# Editing a minibinder against an LptE family protein

The target is an LptE family protein from an Acidobacteriota bacterium.

Target sequence: MTFRLTLASLVFLSGCGYALVGHSNFLNPSIRTIQVPAFVNRTTRVELEQRVTQSVADEFVSRGRLKLVSAPNDADVILKGSIDSFGIFPVAFNAQGRATQYQISITANIELLDHRNEDKVLWKNDQYRFTENYQVNLDSTDAFDQETRAIQDIAVRFAETLVTNLLEGF

Starting binder sequence: SPELMRKIAEINEQYEKQRVGLMAQHMAHLQVEQGHLADKPGELGEEERERKMAEFMKNMERHKRRQLEYLDRTKAQKLREL

Predicted structure:
Amino acid sequence: MTFRLTLASLVFLSGCGYALVGHSNFLNPSIRTIQVPAFVNRTTRVELEQRVTQSVADEFVSRGRLKLVSAPNDADVILKGSIDSFGIFPVAFNAQGRATQYQISITANIELLDHRNEDKVLWKNDQYRFTENYQVNLDSTDAFDQETRAIQDIAVRFAETLVTNLLEGF
Amino acid sequence: SPELMRKIAEINEQYEKQRVGLMAQHMAHLQVEQGHLADKPGELGEEERERKMAEFMKNMERHKRRQLEYLDRTKAQKLREL
């Protein structure tokens, strides 16, 4: 029993250690402020840019490494983004043929610009893809409420992964 | 100026694409809900199906109106920033 706990601790400790290493100084220590302008929404999904932009901004505030500023003149770096595609499609069904699980997929083009240095690109991903599944509550009578909550949850997770990658240099 | 007119046309075009997509999204949800309630004749009485459909239609109209107001506000803001 003790050997199994020790081995499992080593595996999870490696995961925890990876997260601690993720606080590396990838960004120059003199970079302290960030502006997150509204993401450009190239999809037909209304309000998607508001949810994504707000979630990314909230994540920077939560992490505290960079101070969120509203004016570009106050920003050391600017995070520019566009949402290039958005899809929701069923991935699991019950015996009656109704969807019980959906997959949400978002692709984005994202650049981190050094605003003090003529907007030189510090980090870029022009095919940033995020995919998550959500479960359907078949007892609900409001599919809009379920979909809206799922999109909001996905926006939060999209932001968590993106900001982690930016701060850790991935 | 020709540059200004081009930017206005781009804003109007994106707005129309999003408005059409919004209406298609609501129509698709309506069709799914109609099919769902029609597939349950033995589980729900006709009066209960009518009540659930009425509740869904009310919620759908509320969501649609709010989303259209959002589109109108964001379009107006983008035009003011030109």

The structures described here and the effect of every edit are inferred from computed predictions, not measured.

1. The variant Q14N/R66F ranks far lower than the starting design. Before the edits, binder Gln14 in the first helix hydrogen-bonds to the backbone of target Asn41, and binder Arg66 in the second helix just reaches target Glu47. Afterward, the binder cannot be placed reliably on the target. Asparagine may be too short to reach the backbone, and phenylalanine replaces a positive charge near an acidic residue with a nonpolar ring. Either edit could be responsible, and neither is kept.

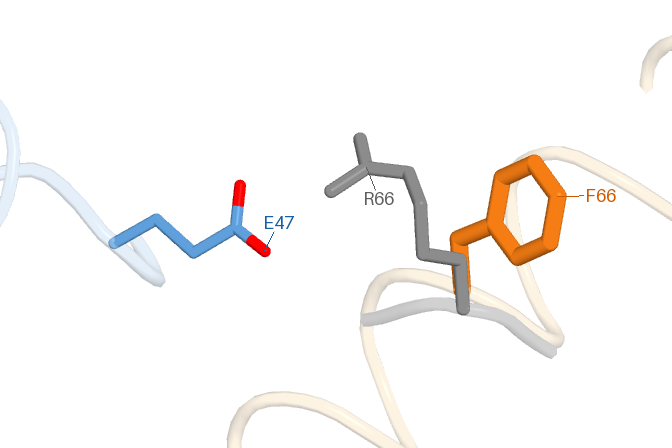
Binder edit R66F near target Glu47, with the variant laid onto the earlier design's pose and the old side chain in gray, the new one in orange and the target residue in blue. Dashes in these pictures mark polar contacts in a single prediction; only those that persist from model to model count as bonds in the text.

2. Q18E is predicted to be severely damaging. Binder Gln18, in the first helix, lightly brushes a target loop at Asn41 and from Thr43 to Val46, whereas the glutamate variant has no dependable pose. The two side chains are nearly the same size, so chemistry is the likely cause: glutamate cannot donate hydrogen bonds as an amide does, and its charge is costly to shield from water. The starting design stays in place.

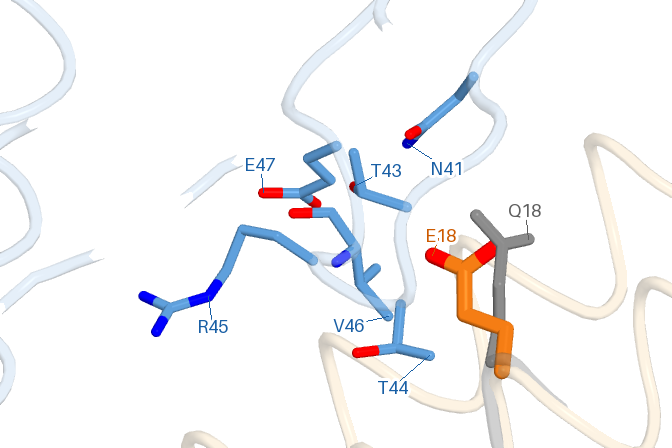
Q18E overlaid on the earlier design's pose, beside target Asn41 and Thr43 through Glu47.

3. With G35A, the design comes out ahead in the prediction. Neither glycine nor alanine makes a consistent target contact from this position in the first helix, although elsewhere binder His63 gains contact with target Asp145. The contacts at the edited site therefore do not explain the gain. Alanine favors a helix much more than glycine does, so it may steady the binder's fold. G35A is carried forward, and this variant becomes the best design so far.

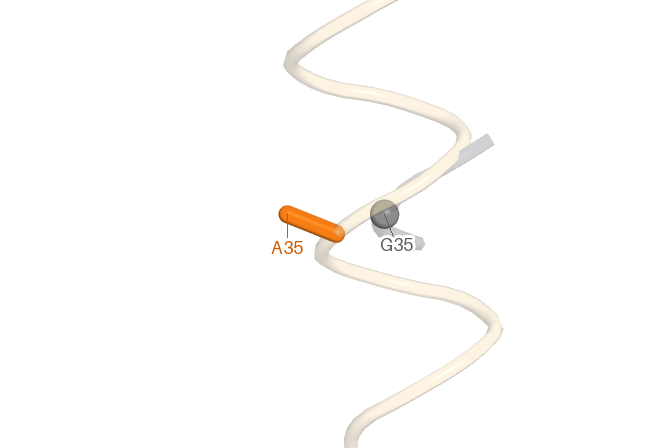
G35A in the binder, with no target residue close enough to be drawn.

4. F56Y/L71V ranks lower than the best design so far. Both positions lie in the binder's second helix and keep their partners, with residue 56 against target Phe144 and residue 71 against target Val46. Binder Gln18 and Leu22 also come to rest on that valine, but binder Gln14 loses its hydrogen bond to the target's Asn41 backbone, and binder His63 loses its packing against target Asp145. An added hydroxyl may suit the nonpolar site less well, or the shorter valine may shift how the helices sit. The effects cannot be separated, and both edits are dropped.

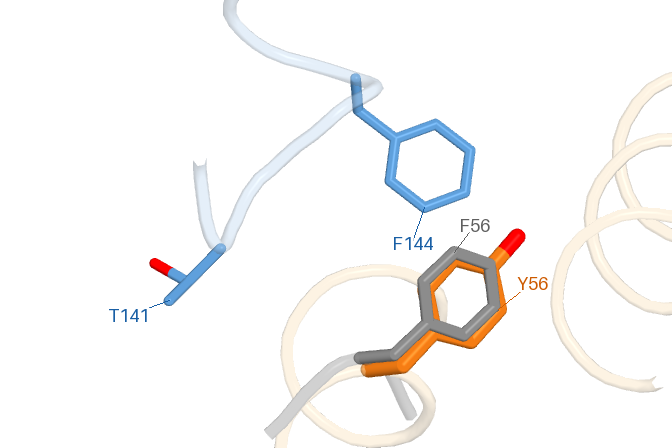
F56Y beside target Thr141 and Phe144.

5. H63Y is predicted to be deleterious. Binder His63, in the second helix, lies against target Phe144 and Asp145 and hydrogen-bonds to the aspartate. Tyrosine keeps the contact with Phe144 but bonds to target Thr148 instead. Nearby, binder Asn59 loses a hydrogen bond to the backbone of target Thr141, and binder Arg62 loses its salt bridge to target Asp145. The larger ring seems to disturb a polar network that histidine fits into, so His63 stays.

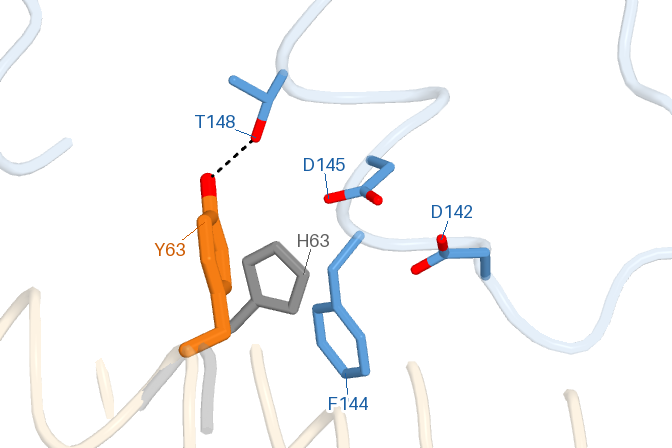
H63Y among target Asp142, Phe144, Asp145 and Thr148.

6. H63R comes out behind in the prediction. Arginine preserves histidine's contact with target Phe144 and forms salt bridges with target Asp142 and Asp145, while binder Asp39 gains one with target Arg98. However, binder His36 loses its hydrogen bond and packing with that same Arg98, and binder Gln25 no longer bonds to the backbone of target Thr44. Matching the local charge apparently does not make up for the changes elsewhere. Together with the tyrosine result, this suggests that the compact histidine fits better than longer side chains, and it is retained.

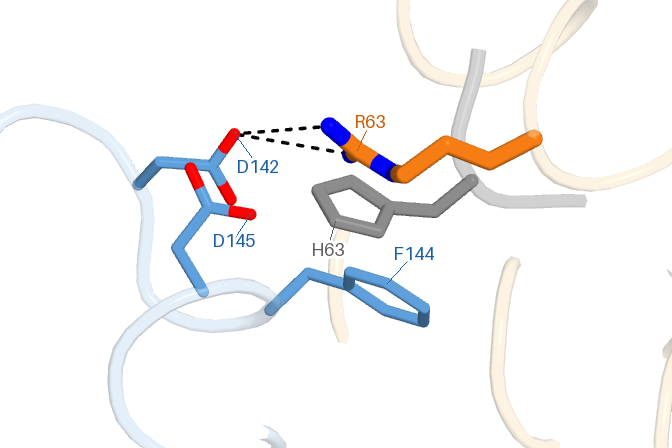
H63R with target Asp142, Phe144 and Asp145.

7. L71Y ranks far below the best design so far. Binder Leu71 makes a nonpolar contact with target Val46, and with tyrosine in its place the prediction settles on no reliable arrangement. A large, rigid ring with a polar tip may not fit the space beside the valine. Leucine is kept. A preference for its size would also fit variant 4, although the smaller valine was not tested alone there.

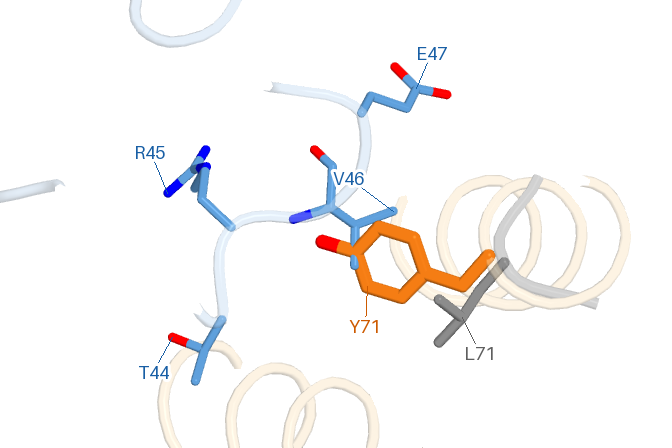
L71Y placed on the earlier design's pose, next to target Thr44, Arg45, Val46 and Glu47.

8. The edit Y70R is predicted to be strongly deleterious. From the second helix, binder Tyr70 lies across target Val46, Glu47, Glu49 and Gln50 and hydrogen-bonds to Glu49. Arginine might seem a natural partner for the glutamates, yet the variant cannot be docked with confidence. The site probably depends on tyrosine's broad ring and well-placed hydroxyl, which a flexible charged chain does not reproduce. Tyr70 remains.

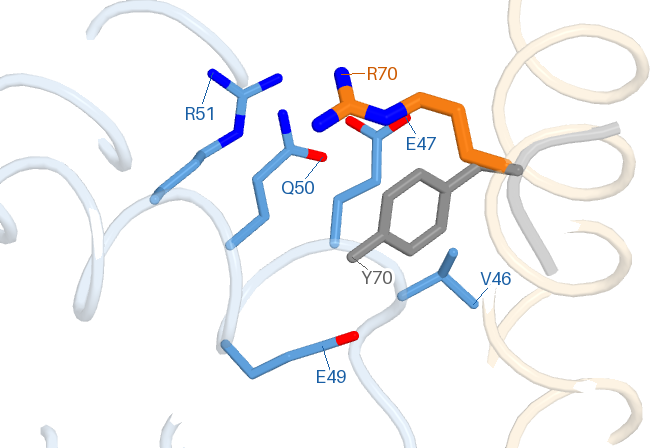
Y70R laid onto the earlier design's pose, with target Val46, Glu47, Glu49, Gln50 and Arg51.

9. G21I falls far behind in the prediction. Binder Gly21, in the first helix, only grazes target Thr44, and the isoleucine variant has no well-defined position on the target. A glycine with little contact can still matter because it leaves room, and a bulky branched side chain here probably obstructs the target loop. Unlike the glycine replaced in variant 3, this one already lies within reach of the target. The edit is discarded.

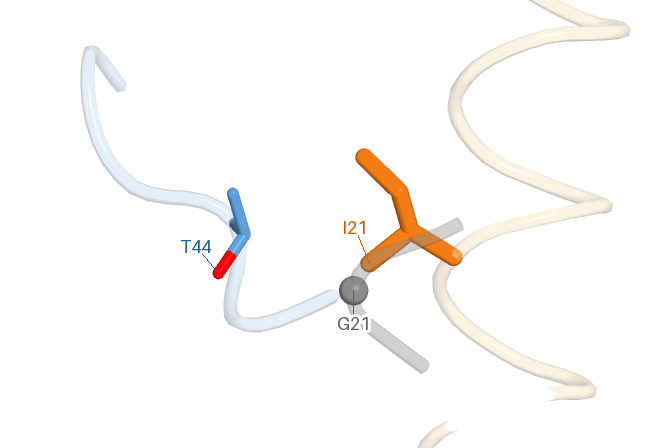
G21I next to target Thr44.

10. M60K/R62M ranks much lower than the best design so far. In the binder's second helix, Met60 originally rests against target Phe144, while Arg62 forms salt bridges with target Asp142 and Asp145. The variant adopts a different pose, with binder Lys60 just reaching target Glu147 and binder Met62 lying against target Thr44. One edit puts a charge into a nonpolar contact and the other removes a charge from an acidic patch, so either could drive the rearrangement. Neither is carried forward.

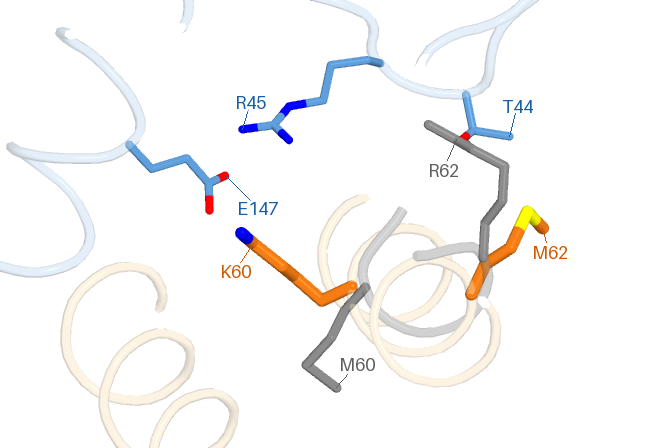
M60K/R62M with the old binder laid onto the new pose, near target Thr44, Arg45 and Glu147.

11. The combination Q18E/H63Y is predicted to be highly damaging. In the best design so far, binder Gln18 hydrogen-bonds to the backbone of target Thr43 and contacts Thr44, while binder His63 engages target Phe144 and Asp145. The variant gives no trustworthy pose from which to read new contacts. Each edit has already ranked lower alone, and this result resembles that of Q18E, suggesting that the glutamate does most of the harm. Both are set aside.

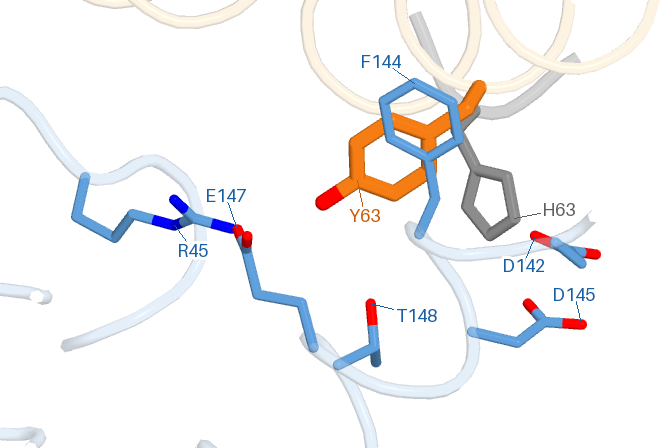
H63Y on the earlier design's pose, with target Arg45, Asp142, Phe144, Asp145, Glu147 and Thr148.

12. V32R comes out far behind in the prediction. Binder Val32, in the first helix, has no persistent contact with the target, yet arginine there leaves the binder's placement uncertain. The contacts do not explain this result. A long charged side chain might disturb the binder's own packing or its approach to the target, but that is conjecture. Valine stays.

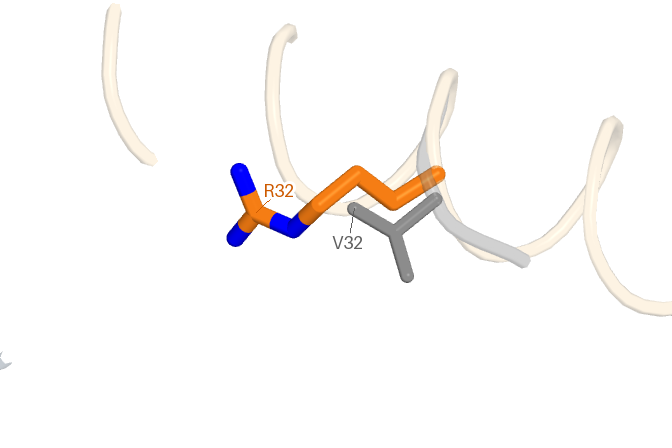
V32R overlaid on the earlier design's pose, with no target residue near enough to be shown.

13. E33F is predicted to be advantageous. Binder Glu33, in the first helix, makes only glancing contact with target Arg98, whereas phenylalanine settles against target Thr141. Its neighbors adjust as well. Binder His29 gains contact with target Ala143, binder Gln25 trades its hydrogen bond to the target's Thr44 backbone for one to Glu147, and binder His36 leaves target Arg98 to bond with Asp139. The ring appears to offer a packing surface that seats this helix against the target loop around Thr141. E33F joins G35A in the best design so far.

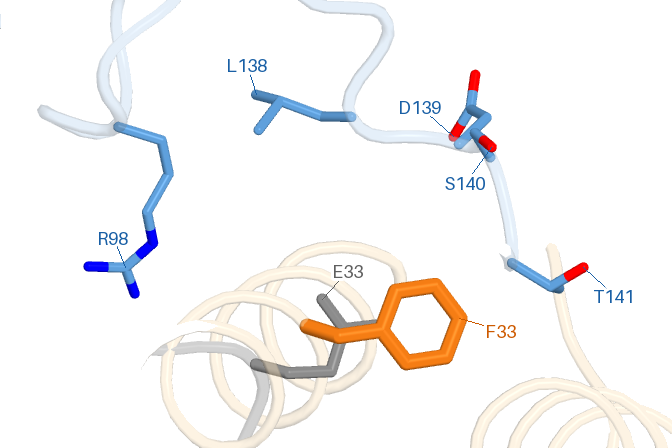
E33F with target Arg98 and Leu138 through Thr141.

14. H29A ranks far lower than the design carrying E33F/G35A. Binder His29, in the first helix, touches target Ala143 and Phe144 and hydrogen-bonds to target Glu147. With alanine, no convincing complex emerges. A methyl group can supply neither the ring's surface nor its hydrogen bond, and their loss likely outweighs any help that alanine gives the helix. His29 is kept.

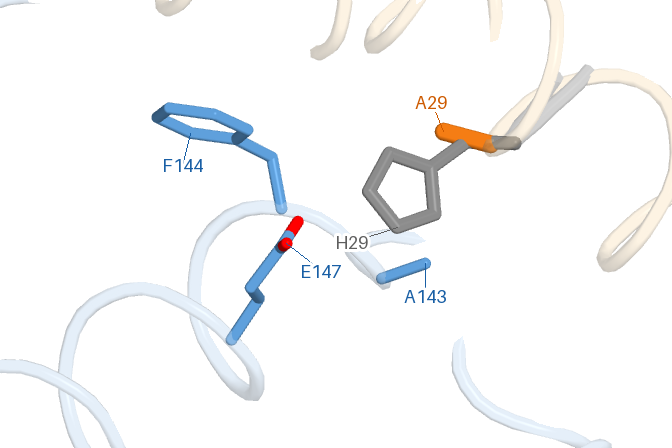
H29A set onto the earlier design's pose, beside target Ala143, Phe144 and Glu147.

15. Q18E, now made in the design carrying E33F/G35A, is again predicted to be severely deleterious. Binder Gln18 still bonds to the backbone of target Thr43 and lies against Thr44, and the glutamate variant again lacks a reliable pose. If the amide donates its hydrogen bond to a backbone carbonyl, a carboxylate could not take over that role. The gains elsewhere in the binder do not rescue the edit, and glutamine remains.

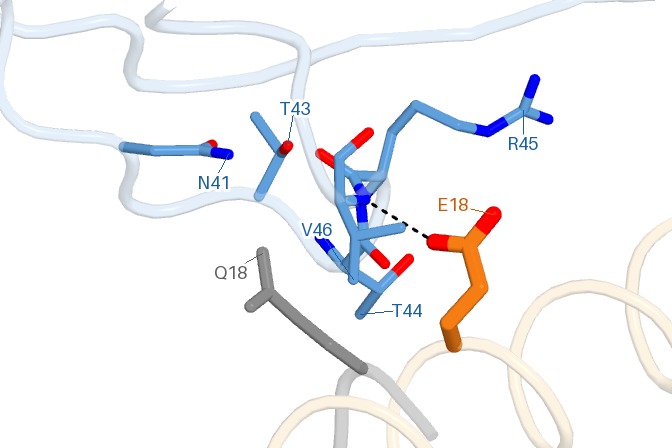
Q18E beside target Asn41 and Thr43 through Val46.

16. A9E/H26I ranks higher than the best design so far. Both edits are in the binder's first helix, where position 9 makes no lasting target contact as either alanine or glutamate. Ile26 lies against target Phe144 as His26 did, and binder Lys52 gains contact with target Thr141. Nonpolar isoleucine may be a better partner for the phenyl ring, but Glu9 could also help through the binder's own helix or its overall charge, so neither can take the credit alone. Both edits are carried forward.

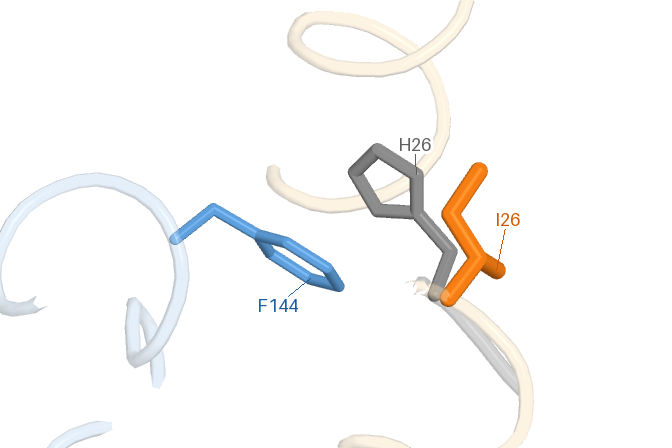
H26I against target Phe144.

17. D39E is predicted to be neutral. Binder Asp39, at the end of the first helix, contacts target Gln96 and forms a salt bridge with target Arg98. Glutamate keeps the salt bridge and gives up the Gln96 contact, which suggests that the site accepts an acidic side chain of either length. With no clear gain, the design keeps Asp39.

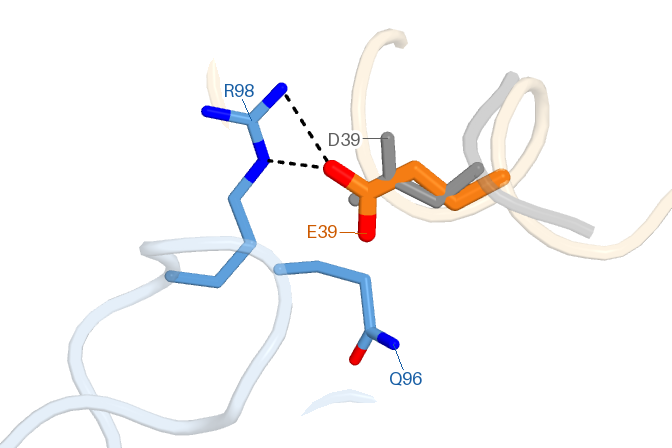
D39E with target Gln96 and Arg98.

The best design overall is variant 16, which carries A9E/H26I/E33F/G35A. It ranks far higher than the starting design, and its interface is predicted with confidence.

Final binder sequence: SPELMRKIEEINEQYEKQRVGLMAQIMAHLQVFQAHLADKPGELGEEERERKMAEFMKNMERHKRRQLEYLDRTKAQKLREL

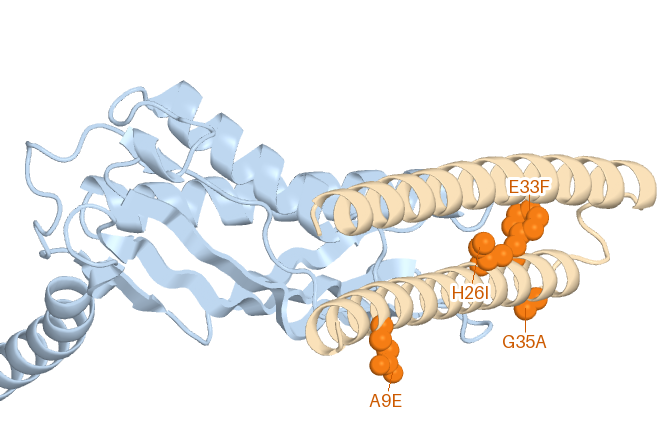
The whole final complex, with the target in pale blue, the binder in pale orange and the side chains changed by A9E/H26I/E33F/G35A as orange spheres.

The predictions favor a binder that surrounds target Phe144 with nonpolar side chains and rings, supplied here by Ile26, His29, Phe56, Met60 and His63. Beside this cluster, they favor phenylalanine over glutamate at binder position 33, where it meets target Thr141. Polar contacts line the edges: binder Gln25 and His29 hydrogen-bond to target Glu147, binder His36 and Lys40 engage target Asp139, and binder Arg62 pairs with target Asp142. Either aspartate or glutamate at binder position 39 can partner target Arg98.

Along the target stretch from Asn41 to Gln50, the favored designs use neutral amides at binder positions 14 and 18 against the loop, with glycine at position 21 apparently leaving it room. Binder Leu71 covers target Val46, and binder Tyr70 provides a broad ring and a hydrogen bond to target Glu49. At the margin of the interface, alanine is preferred to glycine at binder position 35, possibly for helix stability, and in the final design it also touches target Arg98.

In the binder, the predictions argue against a negative charge at position 18, bulky isoleucine at 21, trimming His29 to alanine, arginine at 32 and tyrosine at 63 or 71. They also disfavor swapping His63 or Tyr70 for arginine, even with acidic target residues close by. The pairs Q14N/R66F, F56Y/L71V and M60K/R62M are disfavored too, though the share of each edit is unknown. Overall, they favor close-fitting side chains that preserve the surrounding hydrogen bonds, with charge pairs kept to the edges of the nonpolar contacts.